# Substitutions in a nanobody against a bacterial MoaD/ThiS family protein

The target was a bacterial MoaD/ThiS family protein.

Target sequence: MVKIRVAGIFSGLPMNELLEERYQAGDTPAALLGRLDKRKAVQRRFFSKVVKSGNGIFLLNGNRLELNDLKQKQLADGDEISVLSAIAGG

Starting nanobody, numbered sequentially along the chain: QVQLVESGGGSVQPGESLRLSCQASGRSFSSYHYAWYRQAPGKQRELVARIASDGLTGYGDSAWGRFTISRDNTRNTVYLQMTSLNVEDTAVYYCNGLRYRGSNPLDFEQYWGRGTQVTVSS

Here is the predicted structure of the unmutated complex.
Amino acid sequence: MVKIRVAGIFSGLPMNELLEERYQAGDTPAALLGRLDKRKAVQRRFFSKVVKSGNGIFLLNGNRLELNDLKQKQLADGDEISVLSAIAGG
Amino acid sequence: QVQLVESGGGSVQPGESLRLSCQASGRSFSSYHYAWYRQAPGKQRELVARIASDGLTGYGDSAWGRFTISRDNTRNTVYLQMTSLNVEDTAVYYCNGLRYRGSNPLDFEQYWGRGTQVTVSS
Repeated sequence: MVKIRVAGIFSGLPMNELLEERYQAGDTPAALLGRLDKRKAVQRRFFSKVVKSGNGIFLLNGNRLELNDLKQKQLADGDEISVLSAIAGG
Repeated sequence: QVQLVESGGGSVQPGESLRLSCQASGRSFSSYHYAWYRQAPGKQRELVARIASDGLTGYGDSAWGRFTISRDNTRNTVYLQMTSLNVEDTAVYYCNGLRYRGSNPLDFEQYWGRGTQVTVSS
């Protein structure tokens, strides 16, 4: 299982969710988040919208991922991804 | 520090309405974001509705078009108006309060109520 923390203000709405998704060999963050979007784990196209906005911050086990890393970095079983949005005033 | 107490649950027939209330105690009600979640037996807890401190609302798929969340900052109360209830709405409904302490979204306060049972059966 991979854990996914979604935290912050997204389109004006506060979120603090901890999701889980089954790990698949060869998973990248983009592939795993895409499966969450397909099953509407948050809402339709949530993660793809965060990526397109350019305002999201992505972490893998606490370490910053750049947008290109989302398609390139390989996940391991037990990893934690954080999808963060800045809080107003920051 | 903050306590949330839900009320207004009960047993109703399909098609009827209920209004849930969540009374918050403690300081700074107006600075918190609130939400309603529910959990039916054998199912994962799911978002029903959320309301930001500025009043912006969002709804989960199960609530769309039937439920309305609101807040009254003078009474420190959050409401969930539920209409057109069906048997699939049977669950324990939980009030949730959330406040960020600063600009880091991982630095937050979060509180849960004990829940109120809603049962829809013919």

All structures and effects on binding were predicted computationally, and none was measured.

## Step 1: R50M/Y100D/G102D/S103R

R50M/Y100D/G102D/S103R sharply decreased predicted affinity relative to the starting design. Originally, R50 in CDR2 formed a salt bridge with target E17, Y100 in CDR3 hydrogen-bonded to the backbone of target G8 and M15, and binder G102 and S103 grazed target I87. The variant could not be placed reliably. New charges near a nonpolar patch may have hurt, but no substitution was isolated.

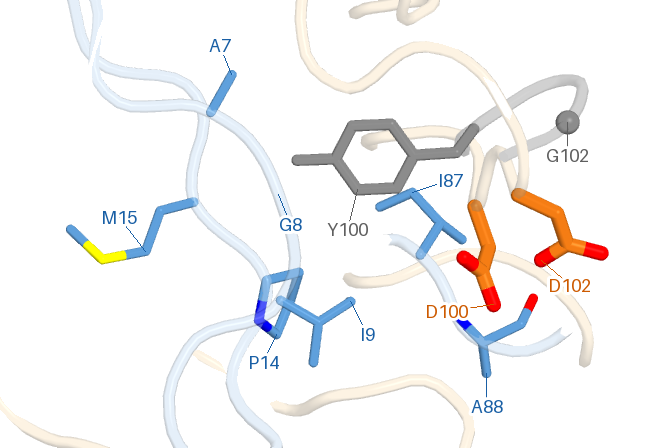
Y100D and G102D overlaid on the earlier pose near target G8, M15 and I87, with old side chains gray, new ones orange and target residues blue. Here and below, any dashes link polar atoms that lie close in one sampled model; a bond that most other predictions lack is treated as absent in the text.

## Step 2: G58L

With G58L in CDR2, predicted affinity was much lower. The glycine had only brushed target L13, and the variant had no dependable pose. Leucine may have been too bulky, or the backbone may have needed glycine's flexibility.

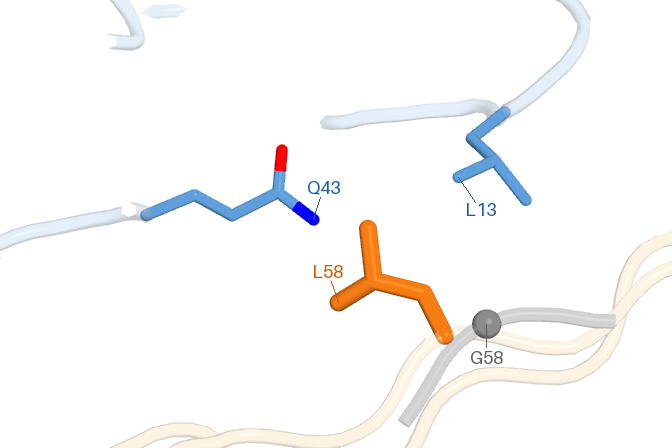
G58L beside target L13 and Q43.

## Step 3: S31L/Y100F

S31L/Y100F increased predicted affinity and became the running best. Position 31 in CDR1 made no consistent contact before or after. F100 gave up tyrosine's hydrogen bonds but lay against target G8, I9, P14 and I87, while binder L98 gained contact with target P14. A plain aromatic ring plausibly suited this nonpolar patch, although S31L could also have contributed.

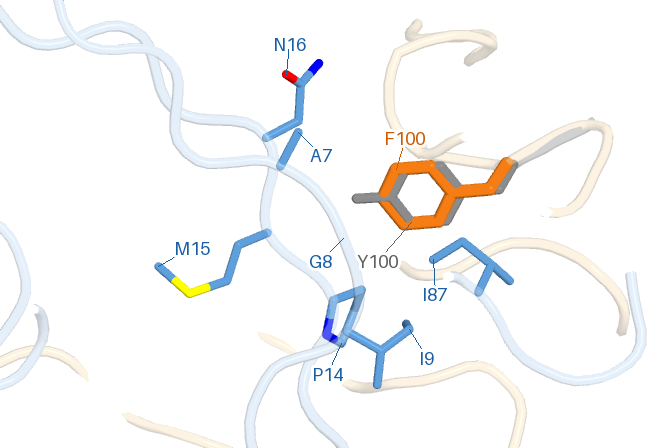
Y100F among target G8, I9, P14 and I87.

## Step 4: P105L

Predicted affinity decreased steeply with P105L. This CDR3 proline had rested against target A7, L84 and I87, and no reliable pose emerged without it. Leucine is also nonpolar, so proline's compact shape or its restraint of the loop probably mattered.

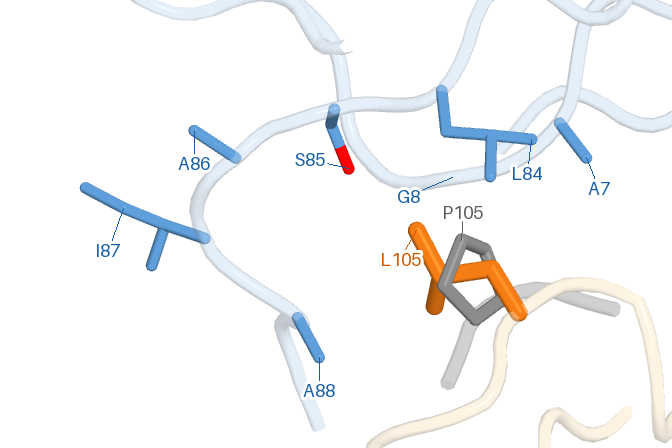
P105L near target A7, L84 and I87.

## Step 5: L98P/P105S

L98P/P105S gave far lower predicted affinity. In CDR3, L98 had touched target P14 and N16, and P105 the patch around target L84. The variant's placement was uncertain, but adding one proline and removing another could have reshaped the loop.

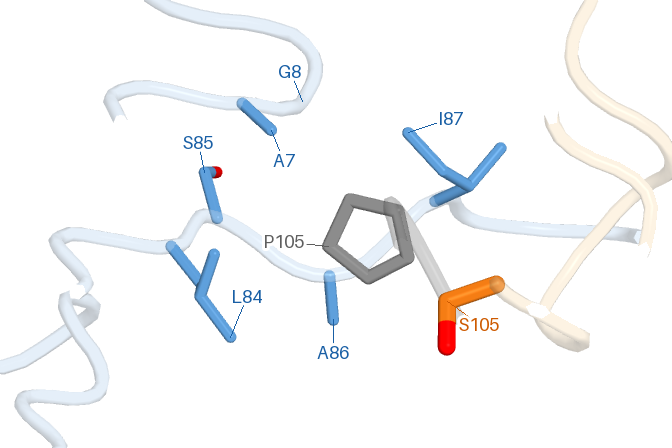
P105S overlaid on the earlier pose near target A7, L84 and I87.

## Step 6: L56T/F100L/P105H/F108I

For L56T/F100L/P105H/F108I, predicted affinity decreased greatly. L56 in CDR2 had covered target G12 and L13. In CDR3, F100 and P105 had both met target I87, and F108 had met target N16. With all these side chains altered and no trustworthy pose, the loss could not be assigned to any one.

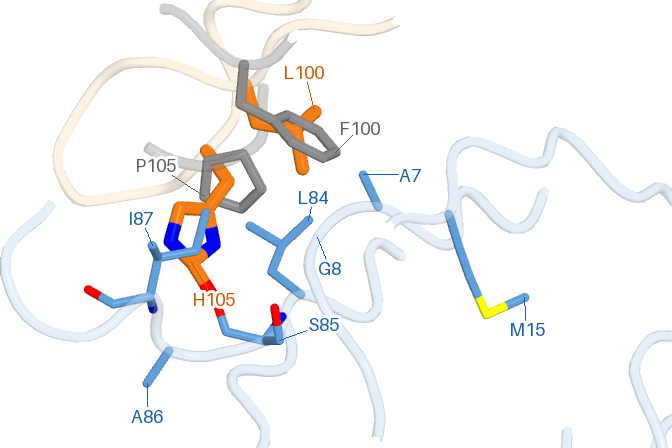
P105H and F100L near target A7, G8, L84 and I87.

## Step 7: R50K

R50K increased predicted affinity and joined S31L/Y100F in the running best. Lysine kept the contact with target L13 and the hydrogen bond to the backbone of target P14, but lost target M15 and the E17 salt bridge. Binder A52 and L98 also lost contact with target P14. These losses did not explain the improvement.

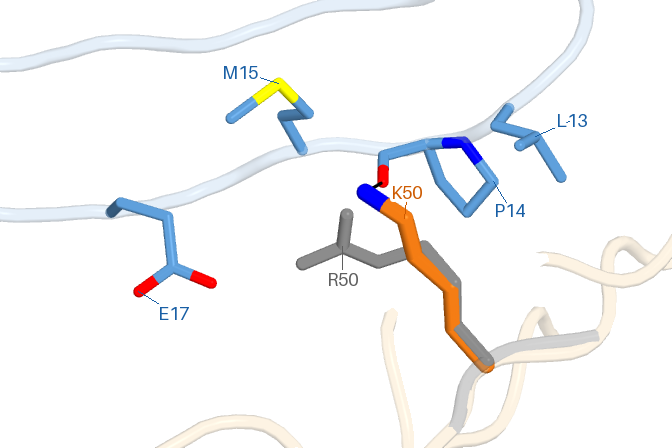
R50K beside target L13, P14, M15 and E17.

## Step 8: L56G

Predicted affinity was lower with L56G. Leucine had lain across target G12 and L13, whereas glycine scarcely reached L13. Removing this CDR2 side chain probably uncovered nonpolar surface that had been usefully buried.

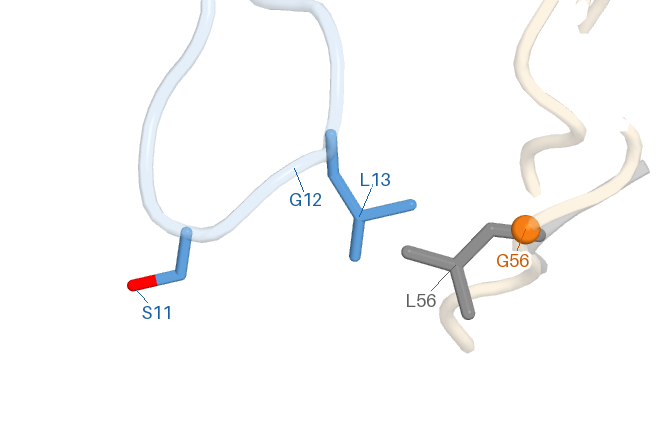
L56G next to target S11, G12 and L13.

## Step 9: F108H

F108H left predicted affinity essentially unchanged and was not kept. Histidine preserved the ring contact with target N16 and added a hydrogen bond to it, while binder L106 gained contact with target R5. Polar groups give up water to pair with each other, which may have cancelled the benefit.

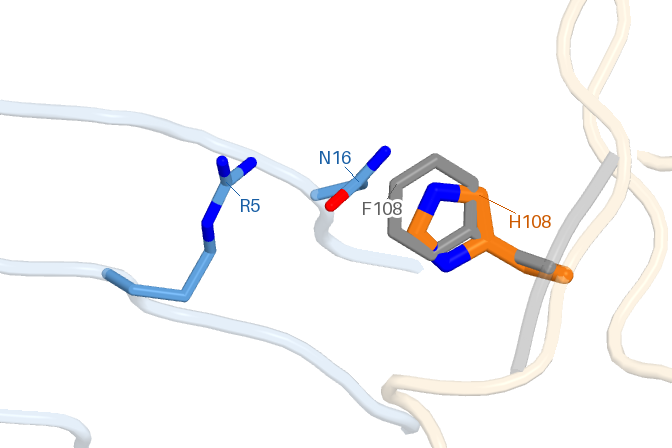
F108H with target R5 and N16.

## Step 10: K50R/L106I

K50R/L106I caused a large decrease in predicted affinity. Arginine restored the salt bridge to target E17, and I106 in CDR3 touched target L84 as leucine had. Step 7 suggested that the reversion was partly responsible. Isoleucine's branching near the backbone may have added a cost, but the contacts showed no clear cause.

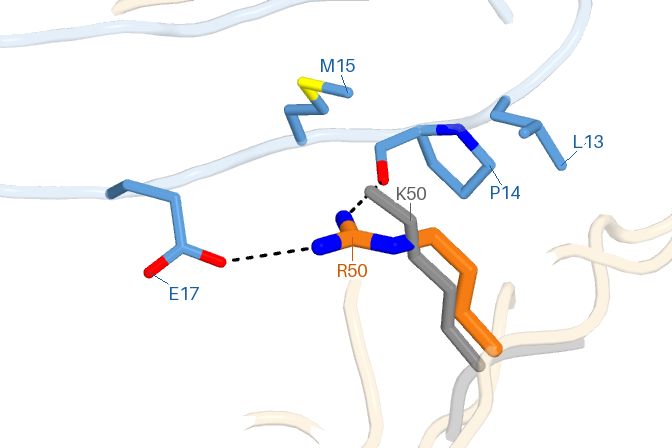
K50R beside target L13, P14, M15 and E17.

## Step 11: T57M/L98V

Predicted affinity was far lower after T57M/L98V. T57 in CDR2 had skimmed target L13, and L98 in CDR3 had leaned on target N16. No convincing pose emerged to show whether the longer methionine, the shorter valine or both were responsible.

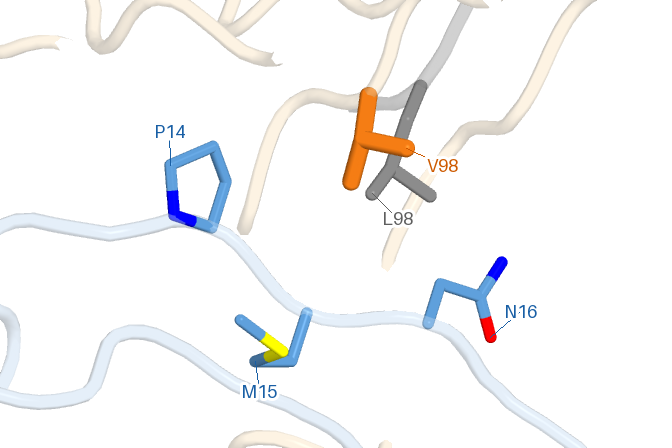
L98V near target P14, M15 and N16.

## Step 12: F100L/P105D

F100L/P105D greatly decreased predicted affinity. Together, the original CDR3 residues had covered target A7, G8, I9, L84 and I87. The variant lacked a reliable pose, possibly because it removed an aromatic ring and brought a charge to this nonpolar surface.

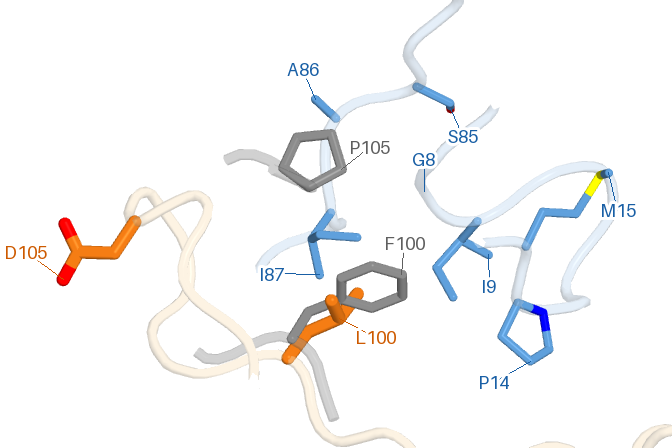
P105D and F100L overlaid on the earlier pose near target G8, I9 and I87.

## Step 13: F100H

F100H alone made predicted affinity much lower. Phenylalanine had sat against target G8, I9 and I87, and the histidine variant could not be positioned with confidence. Histidine is aromatic but smaller and more polar, suggesting that this site favored a large hydrophobic ring.

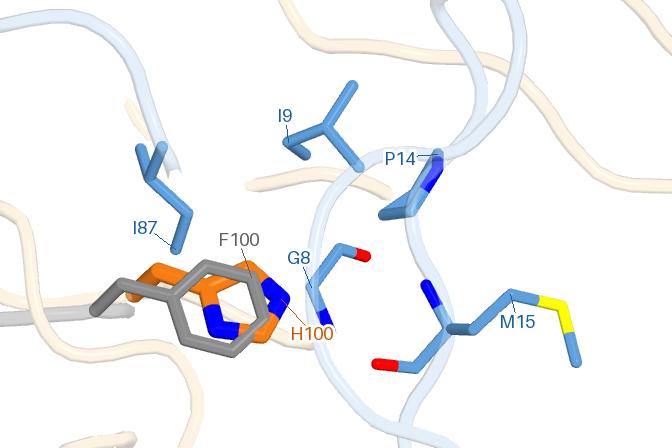
F100H among target G8, I9, P14 and I87.

## Step 14: G102S

With G102S, predicted affinity stayed about level, and the running best was retained. This CDR3 position's faint contact moved from target I87 to A88 and G89. Binder F100 and the S103 backbone likewise traded target I87 for A88, and binder D61 gained a salt bridge to target K40. The rearrangement appeared tolerated without offering an advantage.

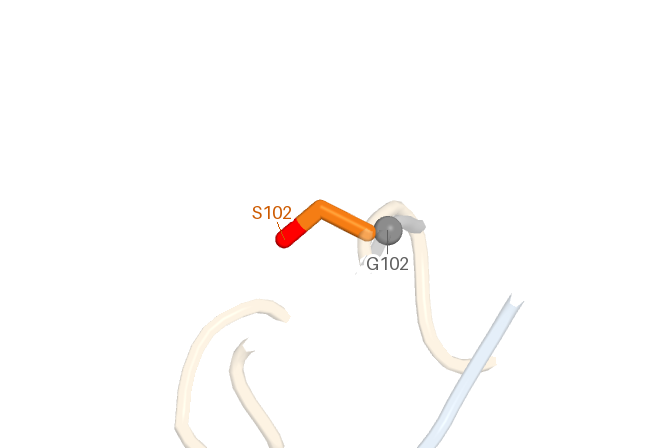
G102S, with no target residue close enough to draw.

## Step 15: K50R/Q110N

K50R/Q110N lowered predicted affinity. Arginine again paired with target E17, while the shorter N110 in CDR3 lost glutamine's hydrogen bond to target N16. Either could have contributed, and once more a restored salt bridge came with a poorer prediction.

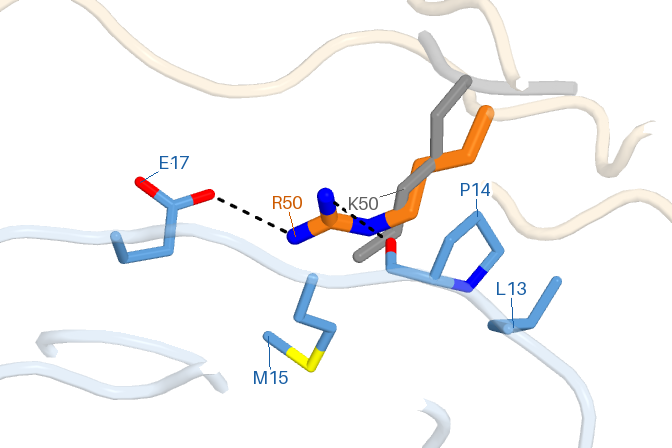
K50R near target L13, P14, M15 and E17.

## Step 16: P105I/L106I

Predicted affinity decreased sharply with P105I/L106I. Binder P105 had fitted against target A7, G8, L84 and I87, with binder L106 also on L84. The variant had no dependable placement. Both substitutions were suspect, since every earlier variant altering either CDR3 position had also fared badly.

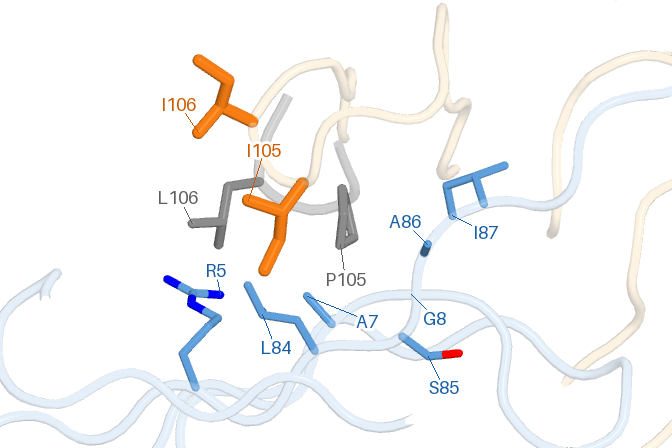
P105I and L106I overlaid on the earlier pose near target A7, L84 and I87.

## Step 17: S30R/D54S/F108H/Q110E

S30R/D54S/F108H/Q110E gave higher predicted affinity, and all four entered the running best. Positions 30 in CDR1 and 54 in CDR2 had no lasting target contact before or after. H108 added a hydrogen bond to target N16, E110 kept the one glutamine had made, and binder L106 reached target R5. F108H alone had been neutral, so the gain probably required at least one other substitution. Glutamate may have been a better hydrogen-bond acceptor, but its effect was not isolated.

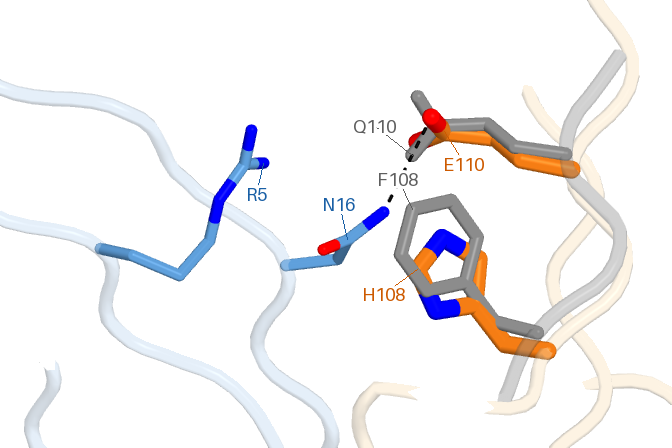
F108H and Q110E with target R5 and N16.

## Step 18: S28T

S28T made no appreciable difference to predicted affinity and was not carried forward. Neither side chain at this CDR1 position engaged the target consistently. A salt bridge between binder D61 and target K40 appeared, as in step 14, again without evident benefit.

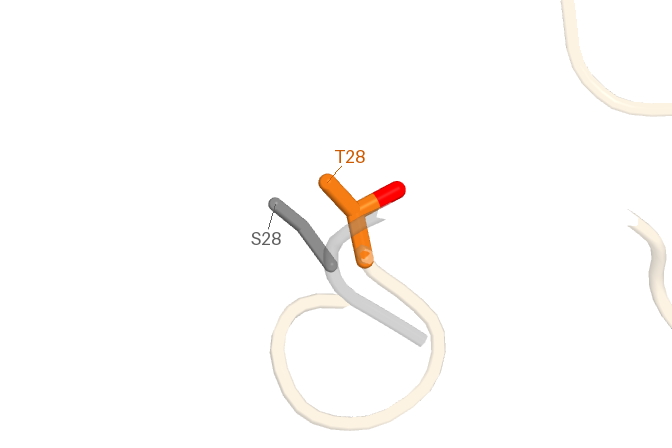
S28T, with no target residue near enough to show.

## The final design

The best design overall came from step 17 and carried S30R/S31L/R50K/D54S/Y100F/F108H/Q110E. Its predicted affinity was far higher than the starting design's, and its interface was modelled with moderate confidence.

Final sequence: QVQLVESGGGSVQPGESLRLSCQASGRSFRLYHYAWYRQAPGKQRELVAKIASSGLTGYGDSAWGRFTISRDNTRNTVYLQMTSLNVEDTAVYYCNGLRFRGSNPLDHEEYWGRGTQVTVSS

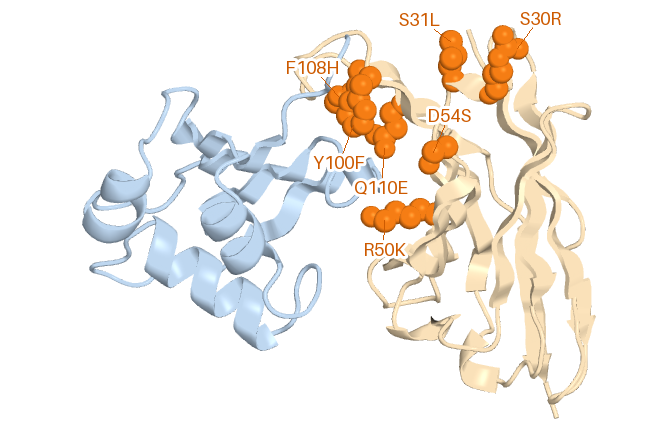
The final complex, with the target pale blue, the binder pale orange and side chains that differ from the start as orange spheres.

## What this target wanted from a binder

The predictions favored a nonpolar CDR3 surface against target A7, G8, I9, L84 and I87, built from phenylalanine at 100, proline at 105 and leucine at 106. Around target N16, they favored a combination of L98 with hydrogen-bonding side chains at 108 and 110.

In CDR2, the predictions preferred lysine over arginine at 50, against target L13 and P14, along with leucine at 56 and glycine at 58. Binder H33 contacted target I9 and P14, and framework Y37 hydrogen-bonded to target E17, but neither was varied.

The predictions argued against replacing binder P105, putting smaller or charged residues at 100, stripping the side chain from 56 or adding bulk at 58. Substitutions at 98 and 106 also looked risky, although they were tried only in combinations. An extra salt bridge or hydrogen bond did not by itself signal higher predicted affinity.